# Antibody mutations at an acidic patch on arsenate reductase

This site on arsenate reductase from a Euryarchaeota archaeon posed a problem of mixed chemistry: aspartates lay along its helices and a loop, beside a patch of nonpolar side chains. Covering a nonpolar surface is generally favorable, but stripping water from the neighboring carboxylates has a cost.

Target sequence: MIIYHFNRCSKSRNALNVLLNNNIEHTVVDYQKNPLDMDVIADLINRSNHKAIDFVRMSKETTIDRDASNDTIIDYLSNHPKFLQRPILDDGVHVIIARPLELLGGMPKLSHLFATE

Starting antibody Fv: VH: EVQLQESGPSLVKPSQTLSLTCSVTGDSITSGFWSWIRKFPGNKLEYMGYISLSGNTHYHPSLKSRISITRDTSKNQYYLQLNSVTTEDTATYYCARLSDGYWGQGTSVTVSS VL: DIVLTQSPATLSVTPGDSVSLSCRASQSIFEALHWYQQKSHESPRLLIKYAEQLMSGIPSRFSGSGSGTDFTLSINSVETEDFGMYFCQQRFFRLRTFGGGTKLEIK

Folding the sequences together gives this model.
């Protein structure tokens, strides 16, 4: 499992701790220190159930339109790694932005950790 | 079929600016990411940078102070400019669309007095 | 920077031999490893993308394997047209990098 992580973000740390505390095999990708190729960003967006715009961390500094095309979003995020939303988890099939953390229940290896009856 | 062709001088003097053109046919340069790569004597390849579909650029950190990649969408051309060249910039220069493996033929550039 | 180390630097073989070329990444690039062939006085030719996906028009004697940090290009029964340079490239991180190359030459 891959976690796209930013250690100064509490939500990113919480997701990483779920993996650590449950002994889930994973690799941590520091996407701000080592920015992602645009093909990787495109693949994450295309394999998720999230809208492409949900991968943008919106702030007062962001300059992208909420109506931007998928290609424009991919281009923007490849040039501005700090605006990539975190954490992102990828098990090779599923891609989830863990906001809220309970969305991790969509990962088969993690589904038992989030309330289902 | 997409075709790329490099053009420009084969000889540039040290401290001058190297300027190359990539002419593209068969697709628009506003579609995809368009790269410059060079091959040094001794067969070492270096990825120099790209220009994206929106005109955004990214450069190799070792070149960032000297490199500029630009385009003219009306001519379907994109360009490499490398400032303050030295003999260590002697190489064969390629333009490419790496996603699907289309490369130009390459142009040999010698930097010499 | 992601360093790609290719080995061996030179591989001398007789046509008909089967060979394996190695590419090792300094950190995981998952499956984002691509293989190129470059013959003398030609442009690089993309053989394999994403470690294992053979490009259209590339002979089936070429195959790729690996993930993470260790990758292999295999050529079953080398033909005379296969001699030349082979490069790996990573495209997981935005700063795309090439390996140092392996020269495949006739023994």
């Amino acid at each position: 499992m891959i976690i796209y992580h930013f250690n100064r973000c509490s939500k990113s740390r919480n997701a990483l701790n779920v993996l650590l505390n449950n002994n889930i095999e994973h690799t941590v990708v520091d996407y701000q220190k080592n920015p992602l190729d645009m093909d990787v960003i495109a693949d994450l967006i295309n394999r998720s159930n999230h809208k492409a715009i949900d991968f943008v961390r919106m702030s007062k500094e962001t300059t992208i339109d909420r109506d931007a095309s998928n290609d424009t979003i991919i281009d923007y995020l490849s040039n501005h790694p700090k605006f990539l939303q975190r954490p992102i988890l990828d098990d090779g099939v599923h891609v989830i932005i863990a906001r809220p953390l309970e969305l991790l229940g969509g990962m088969p290896k993690l589904s038992h950790l989030f309330a289902t009856e | 079929e997409v075709q790329l062709q490099e053009s420009g001088p084969s000889l540039v003097k040290p401290s001058q600016t190297l300027s190359l053109t990539c002419s593209v046919t068969g697709d628009s340069i506003t579609s995809g990411f368009w790269s410059w790569i060079r091959k040094f004597p001794g067969n070492k390849l270096e990825y120099m940078g790209y220009i994206s579909l929106s005109g955004n650029t990214h450069y190799h950190p070792s070149l960032k102070s000297r490199i500029s990649i630009t385009r003219d969408t009306s001519k379907n051309q994109y360009y490499l400019q490398l400032n303050s060249v030295t003999t260590e910039d002697t190489a064969t220069y390629y333009c490419a669309r790496l996603s699907d493996g289309y490369w130009g033929q390459g142009t040999s550039v010698t930097v010499s007095s | 920077d992601i360093v790609l180390t290719q080995s061996p630097a030179t591989l001398s073989v007789t046509p008909g031999d089967s060979v394996s070329l190695s590419c090792r990444a300094s950190q995981s690039i998952f499956e984002a490893l691509h293989w190129y062939q470059q013959k003398s006085h030609e442009s690089p030719r993309l053989l394999i993308k994403y470690a294992e996906q053979l490009m259209s028009g590339i002979p089936s004697r070429f195959s790729g394997s690996g993930s993470g940090t260790d990758f292999t290009l295999s050529i079953n029964s080398v033909e005379t047209e296969d001699f030349g340079m082979y490069f790996c490239q990573q495209r997981f991180f935005r700063l795309r990098t090439f390996g140092g190359g392996t020269k495949l030459e006739i023994k």

All structures and binding outcomes described here came from computation, and none was measured. Numbering runs sequentially along each chain. Antibody residues are labelled heavy or light, and all others belong to the target.

In the starting model, heavy F33 and the CDR-H2 loop gathered around target D75, which accepted hydrogen bonds from heavy S52, heavy S54 and heavy N56. Light F30 and light F92 covered the nonpolar patch. Nearby in CDR-L3, light F93, light R94 and light R96 followed the target loop from N34 to D37.

## Trial 1: heavy S54D and heavy N56Y

Heavy S54D with heavy N56Y scored about level with the starting design and was not kept. Both CDR-H2 positions gave up their hydrogen bonds to target D75. The new aspartate put a negative charge near that carboxylate, while the tyrosine lay against N79 and H80. Its packing may have offset the poorer polar contacts.

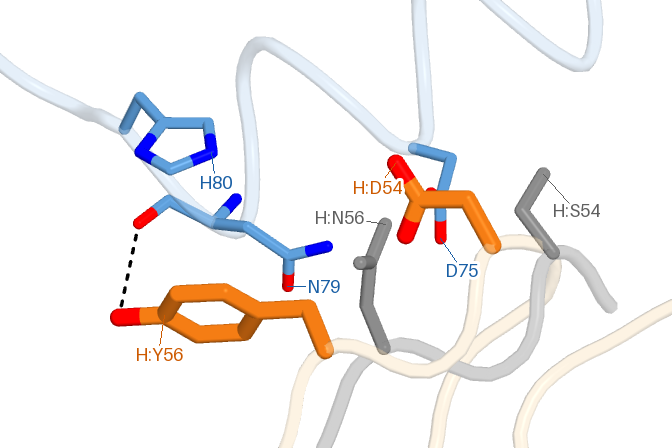
Heavy S54D and heavy N56Y beside target D75, N79 and H80, with old side chains in gray, new ones in orange and target residues in blue. Throughout, dashed lines are the polar contacts of just the one model drawn; the text follows the consensus of the predictions, so the two can differ.

## Trial 2: heavy L53F and light F93Y

Combining heavy L53F and light F93Y was expected to reduce affinity sharply, so the starting design stood. The phenylalanine kept the leucine's contacts with target D71 and D75 and added T72, while the tyrosine still rested on N34. Heavy S54 lost its backbone hydrogen bond to D75, but such modest changes did not readily explain so large a drop.

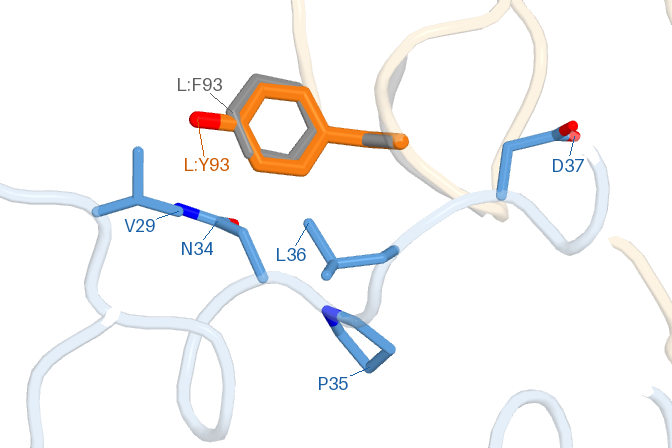
Light F93Y with target V29 and the loop from N34 to D37.

## Trial 3: light A32F and light F93Y

With light A32F and light F93Y, the design scored far below the start and was set aside. Light A32, in CDR-L1, had made no consistent target contact, and light F93 had touched N34. The mutant could not be placed reliably on the target, leaving no contacts from which to infer a cause.

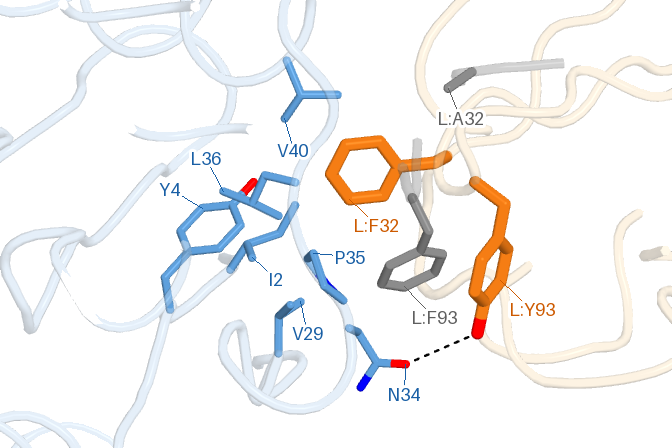
Light A32F and light F93Y with target residues including Y4, V29, N34 and V40.

## Trial 4: light R94S

Light R94S alone brought a large expected loss of affinity and was dropped. The arginine had lain against target P35, shared a backbone hydrogen bond with it, and bonded to the backbone of S78. Serine kept only the backbone bond to P35.

The antibody also shifted, losing the contact of heavy L53 with D75, the backbone bond of heavy S54 to D75, and the packing of heavy N56 against N79. This suggested that the arginine helped to seat both chains.

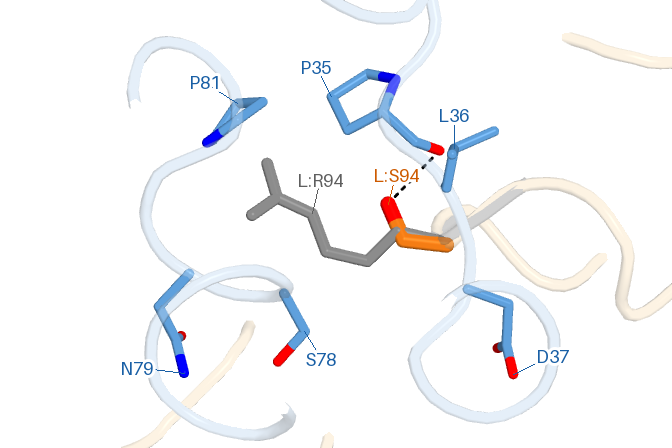
Light R94S among target P35, L36, D37, S78, N79 and P81.

## Trial 5: light E31K and light A32F

Light E31K together with light A32F scored above the start, giving a new best design so far. Neither CDR-L1 position had engaged the target consistently before. Now the lysine formed a salt bridge with D43, despite lying near the positive R47, and the phenylalanine settled against D39, V40 and D43.

Reversing a negative charge beside an acidic helix plausibly helped, as might a ring reaching surface that alanine could not. The trial did not separate these effects, and both mutations were carried forward.

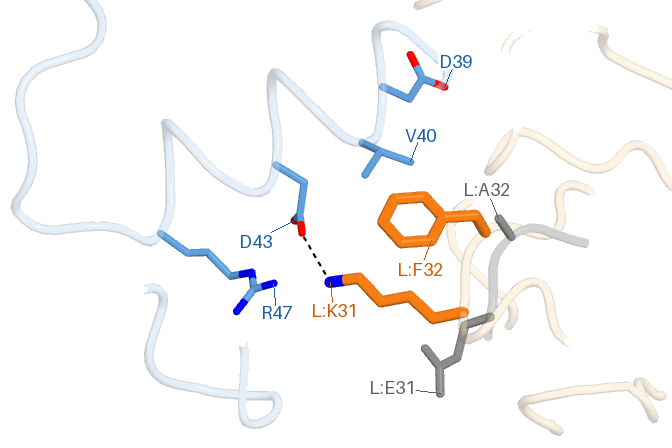
Light E31K and light A32F facing target D39, V40, D43 and R47.

## Trial 6: heavy Y50S and heavy L53I

Heavy Y50S and heavy L53I left expected affinity essentially unchanged and were not adopted. In the best design so far, heavy Y50 donated or accepted a hydrogen bond at target N79, a contact that serine lost. The isoleucine only grazed D71 and D75, and the backbone bond from heavy S54 to D75 disappeared. These CDR-H2 contacts therefore appeared dispensable, at least in this combination.

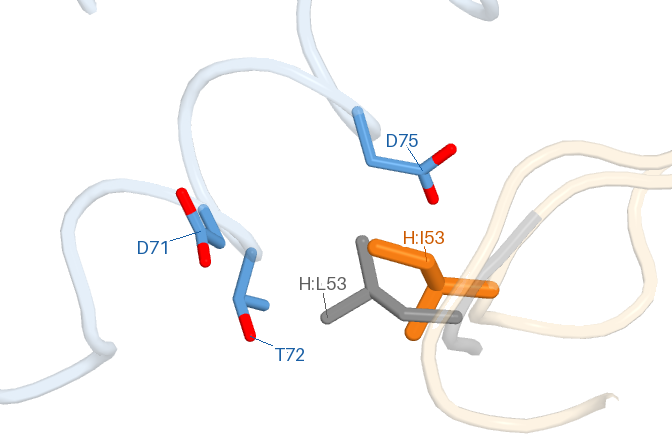
Heavy L53I near target D71, T72 and D75.

## Trial 7: heavy S52N

The heavy S52N variant scored below the best design so far, and serine stayed. Asparagine preserved the hydrogen bond to target D75, pressed against that residue and added a bond to N79. Its neighbors lost contacts, however: the backbone bond from heavy S54 to D75, and the packing of heavy N56 against N79. The larger side chain may have crowded a loop that fitted best with serine.

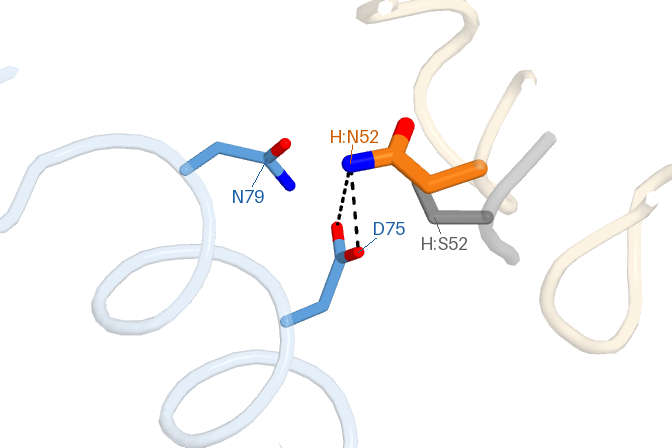
Heavy S52N beside target D75 and N79.

## Trial 8: heavy Y50Q and light R91W

Heavy Y50Q plus light R91W was expected to reduce affinity greatly, and neither was kept. In the best design so far, heavy Y50 bonded to target N79, while light R91 in CDR-L3 lay against D39 and formed a salt bridge with it. No dependable binding arrangement emerged for the mutant. Since heavy Y50 had been replaceable in trial 6, exchanging the arginine's charge for a bulky neutral ring was the likelier cause, though it was not tested alone.

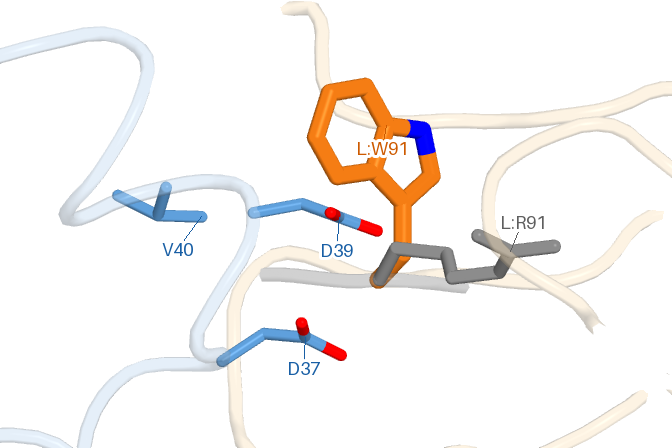
Light R91W with target D37, D39 and V40.

## Trial 9: light F93Y

On its own, light F93Y was expected to enhance affinity, and it joined light E31K and light A32F in the best design so far. Both rings rested on target N34, so the contacts did not explain the gain, although a hydroxyl might suit this polar edge.

The same mutation had been part of the steep losses in trials 2 and 3. Trial 3 differed from this design only in lacking light E31K, which pointed to a real contribution from that charge reversal when both new rings were present.

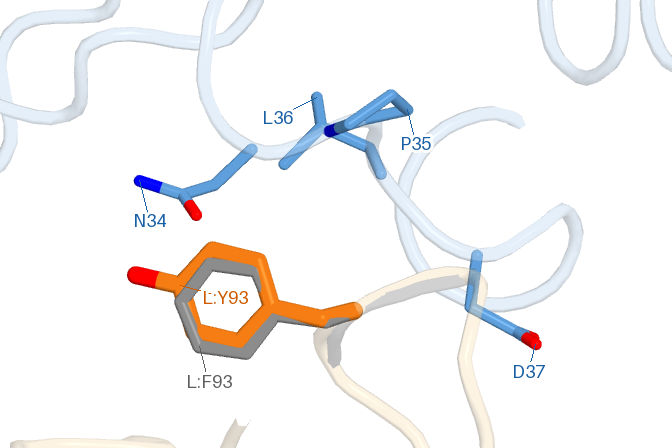
Light F93Y alongside target N34, P35, L36 and D37.

## Trial 10: light R94S

Repeated on the updated design, light R94S scored below the best design so far and was again discarded. This time serine kept both the backbone bond and the packing at target P35, and added a hydrogen bond to its backbone. The link to S78 was still missing, and heavy Y50 lost its bond to N79. Extra local bonding apparently could not replace the arginine's span from loop to helix.

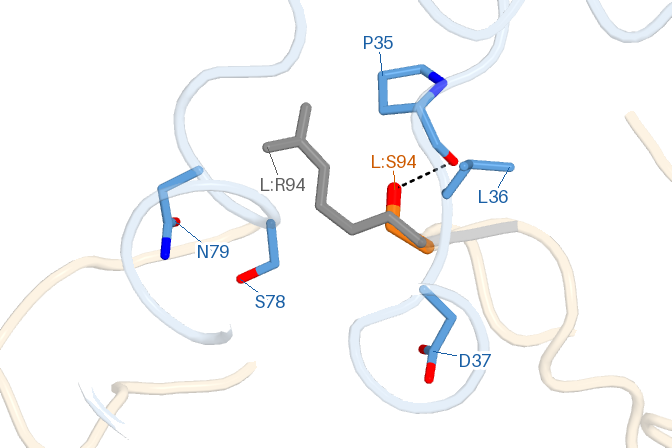
Light R94S with target P35, L36, D37, S78 and N79.

## Trial 11: light E52S

Light E52S made no appreciable difference to expected affinity and was not retained. Neither glutamate nor serine at this CDR-L2 position held a contact with the target. Removing a negative charge away from the interface seemed to offer little, even against an acidic site.

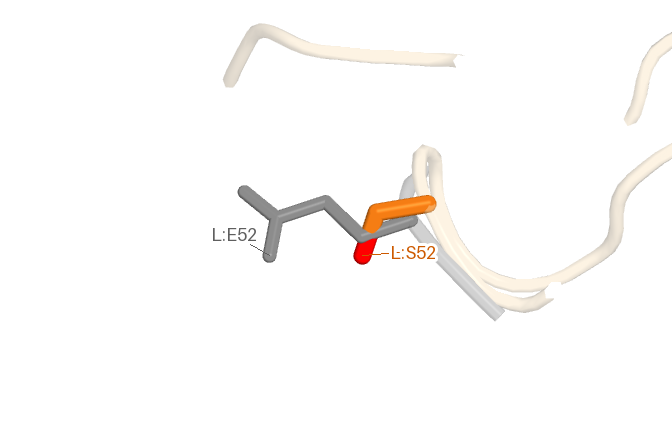
Light E52S, with no target residue close enough to be drawn.

## Trial 12: heavy S54M

Heavy S54M scored on a par with the best design so far, which remained in place. Methionine kept the backbone bond to target D75 and traded the serine's side-chain bond for packing against T72 and D75. Elsewhere, light F92 lost contact with Y4. The gains and losses may have balanced, or this position may simply have mattered little.

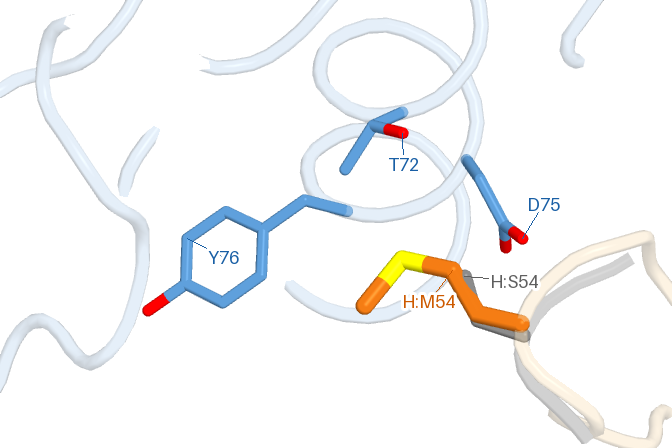
Heavy S54M next to target T72, D75 and Y76.

## Trial 13: heavy L53F and heavy S54D

Expected affinity held roughly steady with heavy L53F and heavy S54D, and the pair was not carried forward. The phenylalanine lay against target D71 and T72, where leucine had met D71 and D75. The aspartate lost the serine's bonds to D75 and merely brushed T72.

Heavy N56 stopped packing against N79, but heavy Y50 gained contact with M38 and a hydrogen bond to D75. The loop seemed able to compensate by giving that carboxylate a different donor.

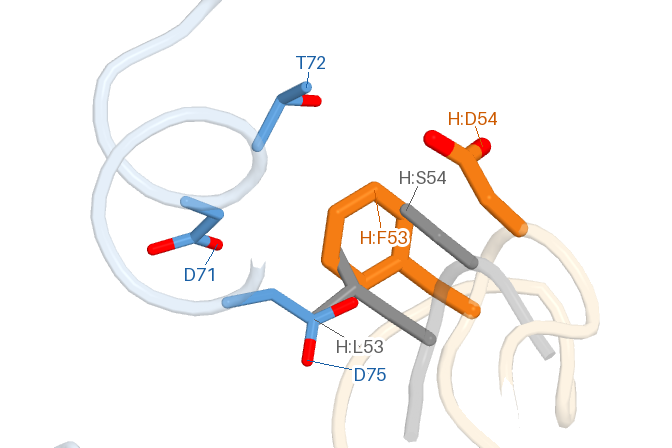
Heavy L53F and heavy S54D by target D71, T72 and D75.

## Trial 14: light R94K

Light R94K was expected to reduce affinity, so arginine stayed. Lysine retained the charge, the contacts with target P35 and the bond to the S78 backbone. It also leaned on S78 and bonded to N79, while heavy Y50 lost its own bond to N79. Charge and reach thus appeared insufficient. Arginine's flat guanidinium group may have fitted better, though the contacts did not settle why.

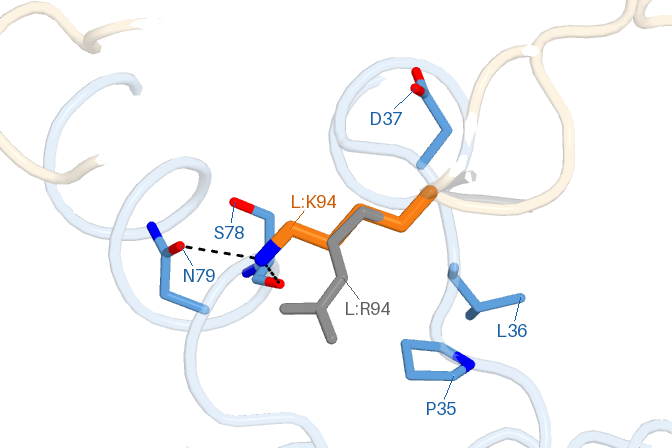
Light R94K among target P35, L36, D37, S78 and N79.

## Trial 15: heavy S52D

With heavy S52D, the design scored below the best design so far and was rejected. A hydroxyl that had bonded to target D75 became a carboxylate pressed against it. The aspartate gained a bond to N79, but heavy Y50 lost its bond to N79 and heavy N56 its bond to D75. Repulsion probably contributed, yet neutral asparagine had also scored lower, making size the more plausible shared cause.

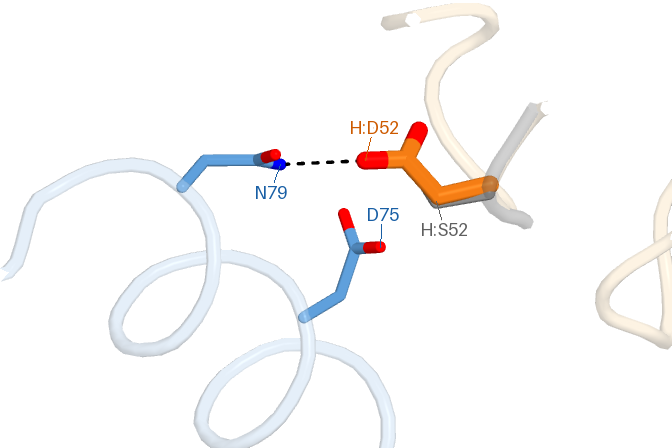
Heavy S52D with target D75 and N79.

## Trial 16: heavy N56Q and light R94Y

Heavy N56Q paired with light R94Y scored far below the best design so far and was not kept. Glutamine stayed against target N79 and bonded to it instead of D75. Tyrosine preserved the P35 contacts but lost the bond to S78. Heavy Y50 also lost its bond to N79, while light R96 gained packing against D37. The result matched the other replacements of light R94, although the heavy mutation's share was unknown.

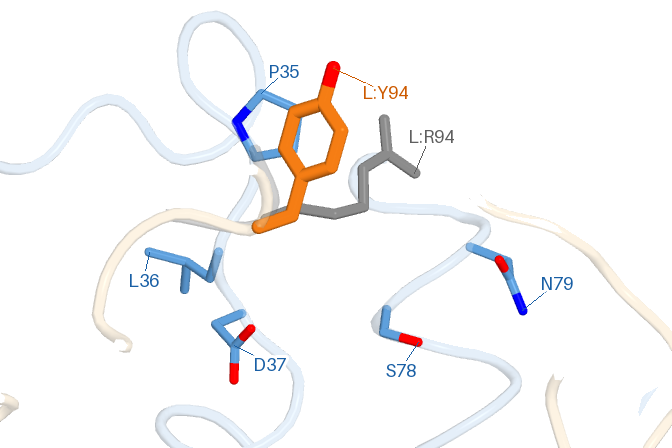
Light R94Y near target P35, L36, D37, S78 and N79.

## The resulting design: light E31K, light A32F and light F93Y

The best design overall came from trial 9. It scored far above the start with an unchanged heavy chain, and its interface was predicted with confidence.

Final sequence: VH: EVQLQESGPSLVKPSQTLSLTCSVTGDSITSGFWSWIRKFPGNKLEYMGYISLSGNTHYHPSLKSRISITRDTSKNQYYLQLNSVTTEDTATYYCARLSDGYWGQGTSVTVSS VL: DIVLTQSPATLSVTPGDSVSLSCRASQSIFKFLHWYQQKSHESPRLLIKYAEQLMSGIPSRFSGSGSGTDFTLSINSVETEDFGMYFCQQRFYRLRTFGGGTKLEIK

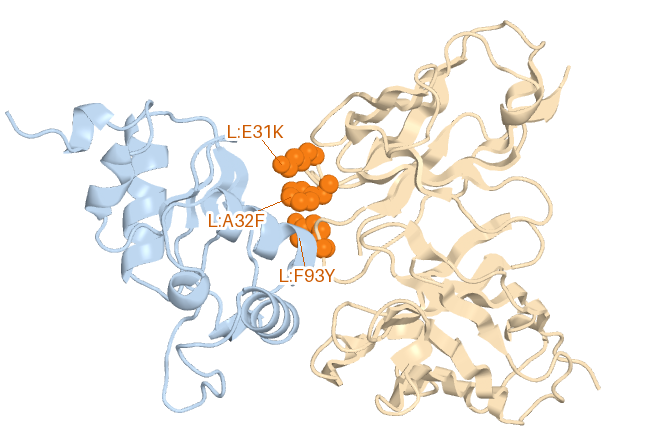
The whole final complex, with the target in pale blue, the binder in pale orange and side chains that differ from the start as orange spheres.

## What the predictions favored

The predictions favored positive charges placed directly against target acids: light K31 at D43, light R91 at D37 and D39, and light R96 at D37. Aromatic rings supplied packing, with light F32 over V40 and, in that setting, tyrosine preferred at light 93 beside N34. Light F30 and light F92 covered the patch formed by I2, Y4, V29 and their neighbors, and heavy F33 met M38 and D75. Those rings and light R96 were never mutated, so their importance rested on modelled contacts alone.

The clearest preferences were arginine at light 94, spanning P35 and S78, and a small serine at heavy 52, bonded to D75. Heavy positions 50, 53, 54 and 56 tolerated some changes without any predicted gain. The predictions argued against replacing light R94, even with lysine, against a larger or acidic residue at heavy 52, and, less certainly, against a bulky neutral ring at light 91.